# Designing an antibody Fv against a CHC2-type zinc finger protein

The target is a bacterial zinc finger CHC2-type domain-containing protein.

Target sequence (residues cited without a prefix): MSLYFPAVWLDELRERADIIQVISAYVSLKKRGSKYVGLCPFHNEKTASFTVDADKQLYYCFGCKAGGSVIQFVMDIERMDFQEATKYLAEQFNIPLPKAQTPHPDELKRKSK

Starting Fv (heavy chain H: and light chain L:, each numbered sequentially): VH: QVQLQQSGAELVKPGASVKLSCKASGYLSERYYLYWVKQRPGQGLEWIGEINPLKGNANFNEKFKSKATLTVDKSSSTAYMQLSSLTSEDSAVYYCTRIGATDYWGQGTLVTVSA VL: DIQMTQSPASLSVSVGETVTITCRASENIDFVLAWYQQKQGKSPQLLVYAADILADGVPSRFSGSGSGTQYSLKINSLQSEDFGSYYCQHVSRYTDTFGGGTKLEIK

All structures and changes in binding are computed predictions, and none has been checked by experiment.

## The light chain around Tyr60 and Phe62

Mutant 1. Is H:p.Tyr33Asn with L:p.Ala50Asp deleterious to binding?

Prediction: Yes, it is deleterious, and the starting design remains the running best. H:Asn33 loses the tyrosine's packing against Lys65. L:Asp50 gains a hydrogen bond to Thr51 but leaves Phe62, which other binder residues now touch. The lost packing or the cost of partly burying a charge could be responsible.

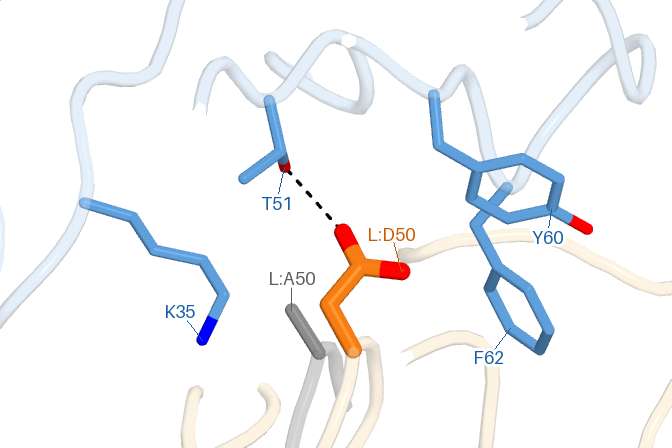
L:p.Ala50Asp, with the old side chain gray, the new one orange, and the target's Lys35, Thr51, Tyr60 and Phe62 blue. Each close-up shows one of several predicted models, with close polar atoms joined by dashes; the description keeps to bonds found in a majority of the models.

Mutant 2. How does H:p.Tyr27Trp with L:p.Ala50Leu stack up against the running best?

Prediction: Far behind it. H:Tyr27 only grazes Asn44, whereas L:Ala50 sits against Thr51 and Phe62 and hydrogen bonds to Lys35 through its backbone. Leucine may crowd that spot, but the mutant yields no reliable complex to inspect.

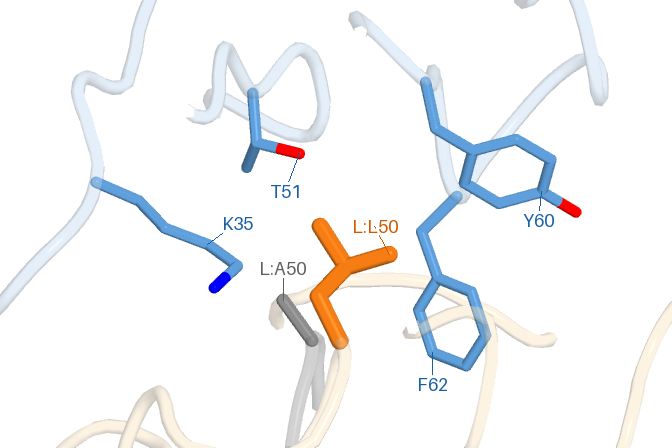
L:p.Ala50Leu beside Lys35, Thr51, Tyr60 and Phe62.

Mutant 3. With L:p.Val32Leu and L:p.Arg93Lys, would the binder hold the target more firmly?

Prediction: Yes, more firmly, and both edits are carried forward. L:Leu32 keeps valine's contact with Tyr60 but not Phe62, and L:Lys93, like the arginine, only brushes the target. Nearby, L:Phe31 reaches Phe62, L:Val91 trades a backbone hydrogen bond to Tyr60 for packing, and L:Asp30 forms a salt bridge with Lys56. This resettling may outweigh losses such as the salt bridge between L:Asp56 and Arg32.

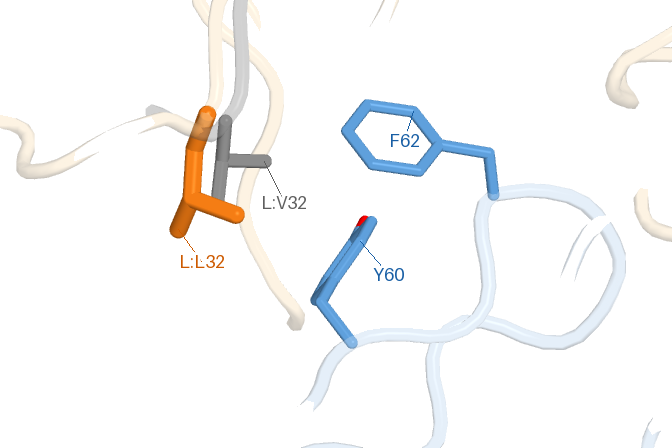
L:p.Val32Leu beside Tyr60 and Phe62.

Mutant 4. Is L:p.Tyr49Ser deleterious to binding?

Prediction: Yes, it is deleterious. This framework tyrosine rests against Phe62, while serine makes no lasting contact and is probably too short to cover the target's hydrophobic ring. The salt bridge from L:Asp30 to Lys56 also disappears.

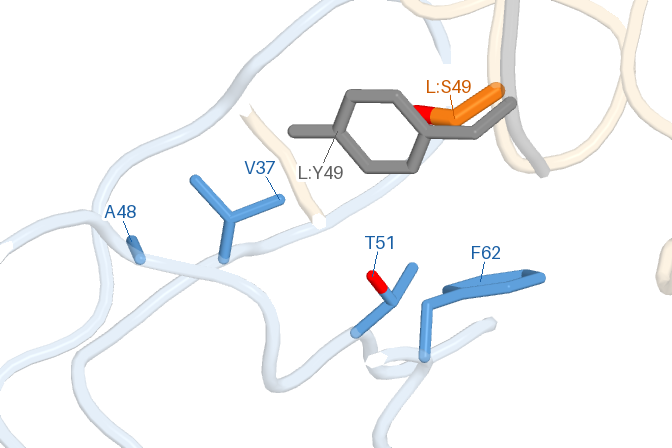
L:p.Tyr49Ser beside Val37, Ala48, Thr51 and Phe62.

## Both chains, from His43 to Lys65

Mutant 5. How does H:p.Tyr32Glu with L:p.Val91Asp compare with the running best?

Prediction: It falls behind. H:Tyr32 lies against His43, Glu45 and Gly63; glutamate keeps only His43, perhaps repelled by Glu45. L:Asp91 exchanges valine's packing on Tyr60 and Phe62 for a hydrogen bond to Tyr60 and a salt bridge with Lys65. The new polar bonds apparently do not repay the lost packing.

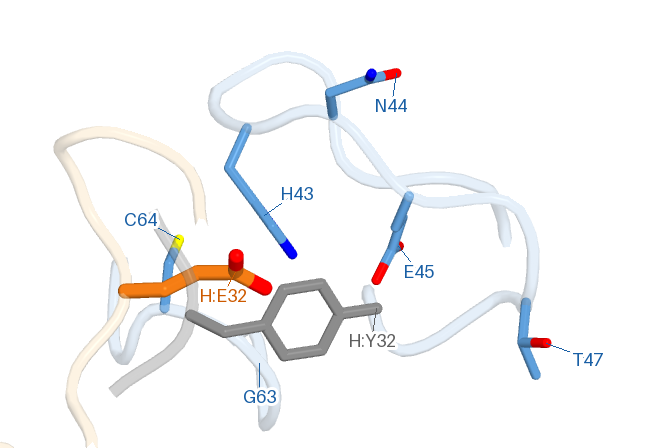
H:p.Tyr32Glu beside His43, Asn44, Glu45 and Gly63.

Mutant 6. Would L:p.Phe31Trp with L:p.Ala50Pro give a firmer hold on the target?

Prediction: No, a much weaker one. In the running best, L:Phe31 touches a broad patch that includes Lys35, Leu58 and Tyr60, and L:Ala50 meets Phe62. No dependable bound structure emerges for the mutant. Tryptophan adds bulk, while proline restricts the backbone and removes its amide hydrogen; this pair alone cannot separate their effects.

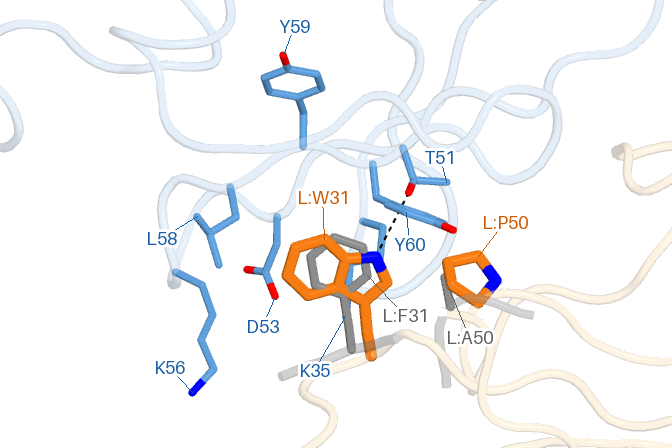
L:p.Phe31Trp and L:p.Ala50Pro beside Lys35, Thr51, Asp53, Leu58 and Tyr60.

Mutant 7. Is H:p.Tyr32His with L:p.Val91Trp deleterious to binding?

Prediction: Yes, severely. The mutant cannot be placed on the target with confidence, so any explanation is tentative. Histidine may not reproduce tyrosine's packing and hydrogen bond at Glu45, and tryptophan may overfill valine's space beside Tyr60 and Phe62.

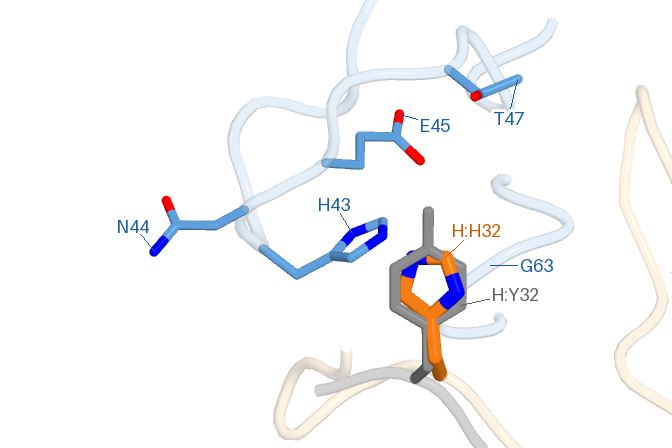
H:p.Tyr32His beside His43, Glu45, Thr47 and Gly63.

Mutant 8. How does H:p.Gly100Glu stack up against the running best?

Prediction: Behind it. This CDR-H3 glycine makes a backbone-to-backbone hydrogen bond with Phe62. Glutamate bonds to Thr47 instead and brings its negative charge close to Glu45, while neighbouring contacts with Ser49, Gly63 and Lys65 are lost. Both repulsion and a shifted loop plausibly contribute.

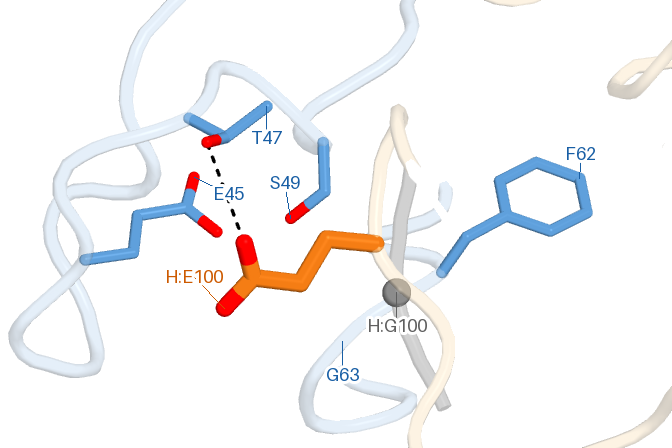
H:p.Gly100Glu beside Glu45, Thr47, Ser49, Phe62 and Gly63.

Mutant 9. With H:p.Tyr35Gln and L:p.Phe31Trp, would the binder hold on more firmly?

Prediction: Yes, more firmly, and both edits join the running best. H:Gln35 gives up tyrosine's hydrogen bond and packing with Lys65, and L:Asp52 loses its salt bridge with Lys35. However, L:Trp31 covers much the same patch as phenylalanine and adds a hydrogen bond to Thr51, while the backbone of H:Ala101 bonds to Ser49.

An indole, with its broad face and NH donor, seems suited to this partly polar patch, though neither edit is tested alone. Its acceptance here points to proline as the likelier problem in mutant 6.

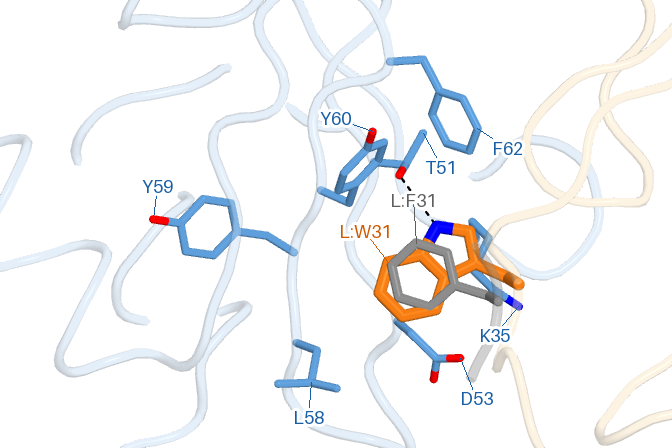
L:p.Phe31Trp beside Lys35, Thr51, Asp53, Leu58, Tyr60 and Phe62.

Mutant 10. Is H:p.Ile99Gln with L:p.Val91Ala deleterious to binding?

Prediction: No, it is about neutral, and the running best is unchanged. H:Ile99 lies against Gly63 and Lys65, whereas glutamine only skims Phe62 and Gly63. L:Ala91 keeps Phe62 but loses Tyr60. The contacts do not explain why less packing costs so little.

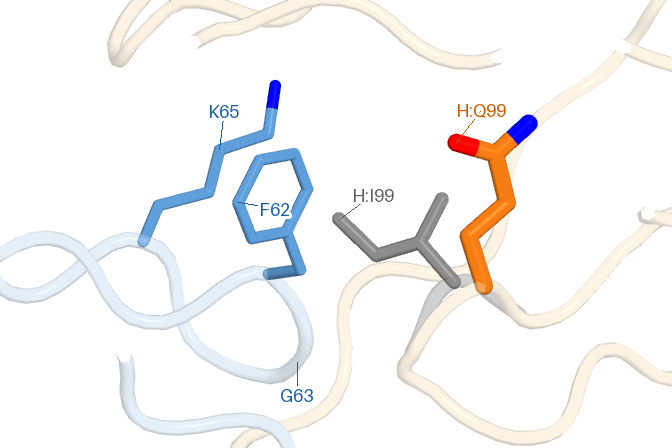
H:p.Ile99Gln beside Phe62, Gly63 and Lys65.

## CDR-H1 and the target's loops

Mutant 11. How does H:p.Arg31Gly compare with the running best?

Prediction: It comes out ahead and is carried forward. Arginine's packing on His43 largely vanishes, but the backbone of neighbouring H:Glu30 gains hydrogen bonds to His43 and the Asn44 backbone. Glycine's flexibility may let the two loops fit together more closely. Farther off, some contacts with Thr47 go, and L:Trp31 switches its hydrogen bond from Thr51 to Asp53.

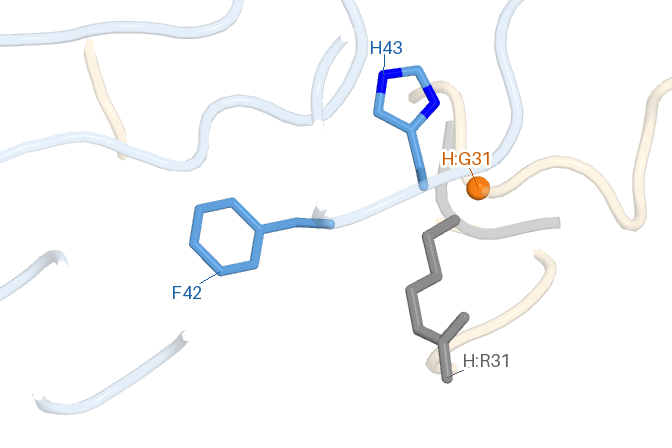
H:p.Arg31Gly beside Phe42 and His43.

Mutant 12. Would H:p.Tyr32Arg with L:p.Val91Trp tighten the hold on the target?

Prediction: No, it would loosen it greatly. H:Arg32 keeps tyrosine's packing partners and adds a salt bridge with Glu45 and hydrogen bonds to Thr47. Yet L:Trp91 loses Tyr60, and the backbone pairings of H:Glu30 with Asn44 and H:Gly100 with Phe62 break. Larger side chains may push the loops out of register. L:Trp91, shared with mutant 7, is a suspect, but H:Tyr32 changes in both.

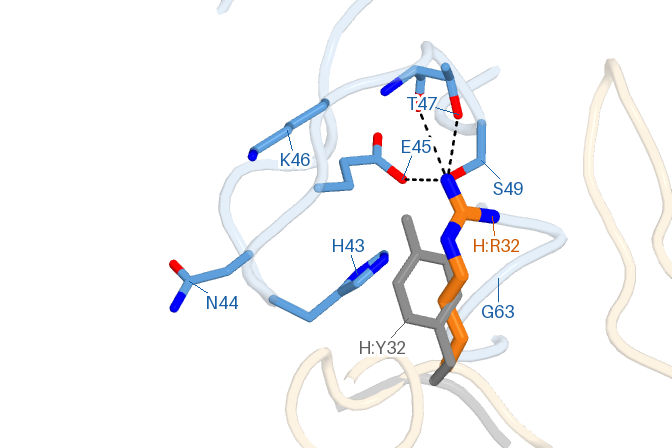
H:p.Tyr32Arg beside His43, Glu45, Thr47 and Gly63.

Mutant 13. Is H:p.Tyr33Trp deleterious to binding?

Prediction: No, it is roughly neutral, and tyrosine stays. Both residues lie against Cys64 and Lys65 and pair backbones with Gly63. Tryptophan adds a hydrogen bond to the Cys64 backbone without evident benefit, suggesting that either ring serves.

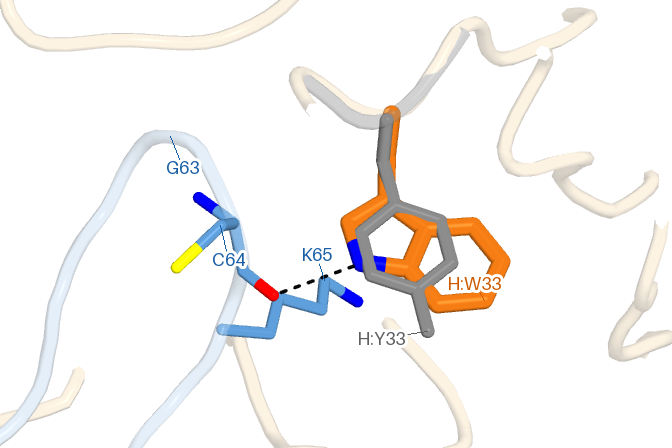
H:p.Tyr33Trp beside Gly63, Cys64 and Lys65.

## The light chain along the target's strands

Mutant 14. How does L:p.Asp30Glu stack up against the running best?

Prediction: Roughly level, and the edit is not kept. Either acid forms a salt bridge with Lys56 and touches Leu58. The flexible lysine probably accommodates the extra length.

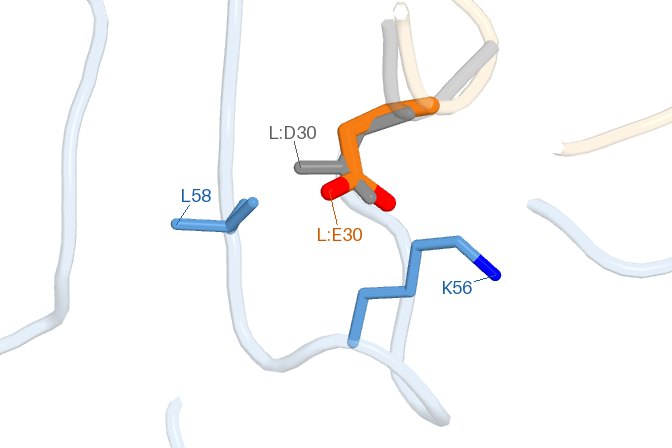
L:p.Asp30Glu beside Lys56 and Leu58.

Mutant 15. With L:p.Asp30Asn and L:p.Tyr49Arg, would the binder hold on more firmly?

Prediction: No, about as firmly as before, and neither edit is kept. L:Asn30 retains Leu58 but loses the Lys56 salt bridge. L:Arg49 still covers Phe62, unlike serine in mutant 4, and bonds to the Ala48 backbone, although it approaches the like-charged Arg32. These gains and losses may cancel.

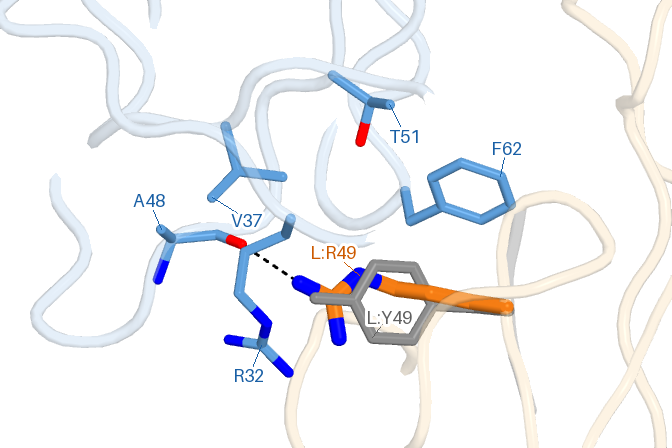
L:p.Tyr49Arg beside Arg32, Val37, Ala48 and Phe62.

Mutant 16. Is L:p.Ala50Met with L:p.Ile53Thr deleterious to binding?

Prediction: Yes, it is deleterious. L:Thr53, like isoleucine, hardly reaches the target. L:Met50 keeps its backbone bond to Lys35 and extends to Thr51 and Tyr60, but Phe62 loses its backbone bond with H:Gly100 and its contact with L:Trp31. The longer side chain may disturb the fit around Phe62.

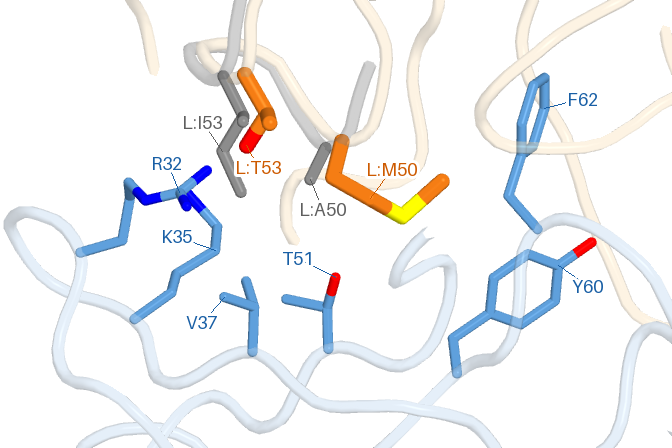
L:p.Ala50Met and L:p.Ile53Thr beside Arg32, Lys35, Thr51, Tyr60 and Phe62.

## The whole interface

The overall best is mutant 11, which carries H:p.Arg31Gly, H:p.Tyr35Gln, L:p.Phe31Trp, L:p.Val32Leu and L:p.Arg93Lys. It is predicted to bind far better than the starting design, and its interface is modelled with confidence.

Final sequence: VH: QVQLQQSGAELVKPGASVKLSCKASGYLSEGYYLQWVKQRPGQGLEWIGEINPLKGNANFNEKFKSKATLTVDKSSSTAYMQLSSLTSEDSAVYYCTRIGATDYWGQGTLVTVSA VL: DIQMTQSPASLSVSVGETVTITCRASENIDWLLAWYQQKQGKSPQLLVYAADILADGVPSRFSGSGSGTQYSLKINSLQSEDFGSYYCQHVSKYTDTFGGGTKLEIK

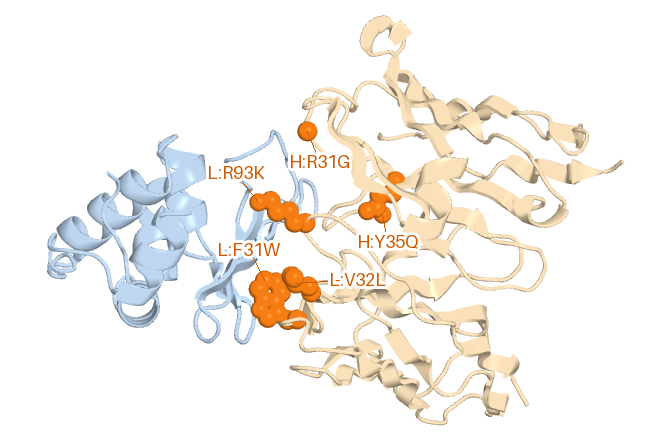
The final complex, with the target pale blue, the binder pale orange and side chains that differ from the start as orange spheres.

## What the target wants from a binder

Around Tyr60 and Phe62, the predictions favor close hydrophobic packing from L:Trp31, L:Leu32, L:Tyr49, L:Ala50 and L:Val91. L:Tyr49 appears replaceable only by something long enough to cover Phe62. Small nonpolar residues look safest at L:Ala50 and L:Val91: every mutant with a larger or charged residue there falls behind, though always alongside a second edit.

Along the target's loops, they favor H:Gly31 and H:Gly100, which seem to permit backbone pairing with Asn44 and Phe62. They also favor keeping H:Tyr32 against His43 and Glu45, and an aromatic ring at H:Tyr33 against Cys64 and Lys65.

Acidic residues meet the target's lysines in the final model: H:Glu50 and L:Asp96 pair with Lys65, L:Asp52 again with Lys35, and the tolerant L:Asp30 with Lys56. The predictions disfavor negative charge near Glu45, crowding around Phe62, and new side-chain bonds that come at the expense of backbone pairing.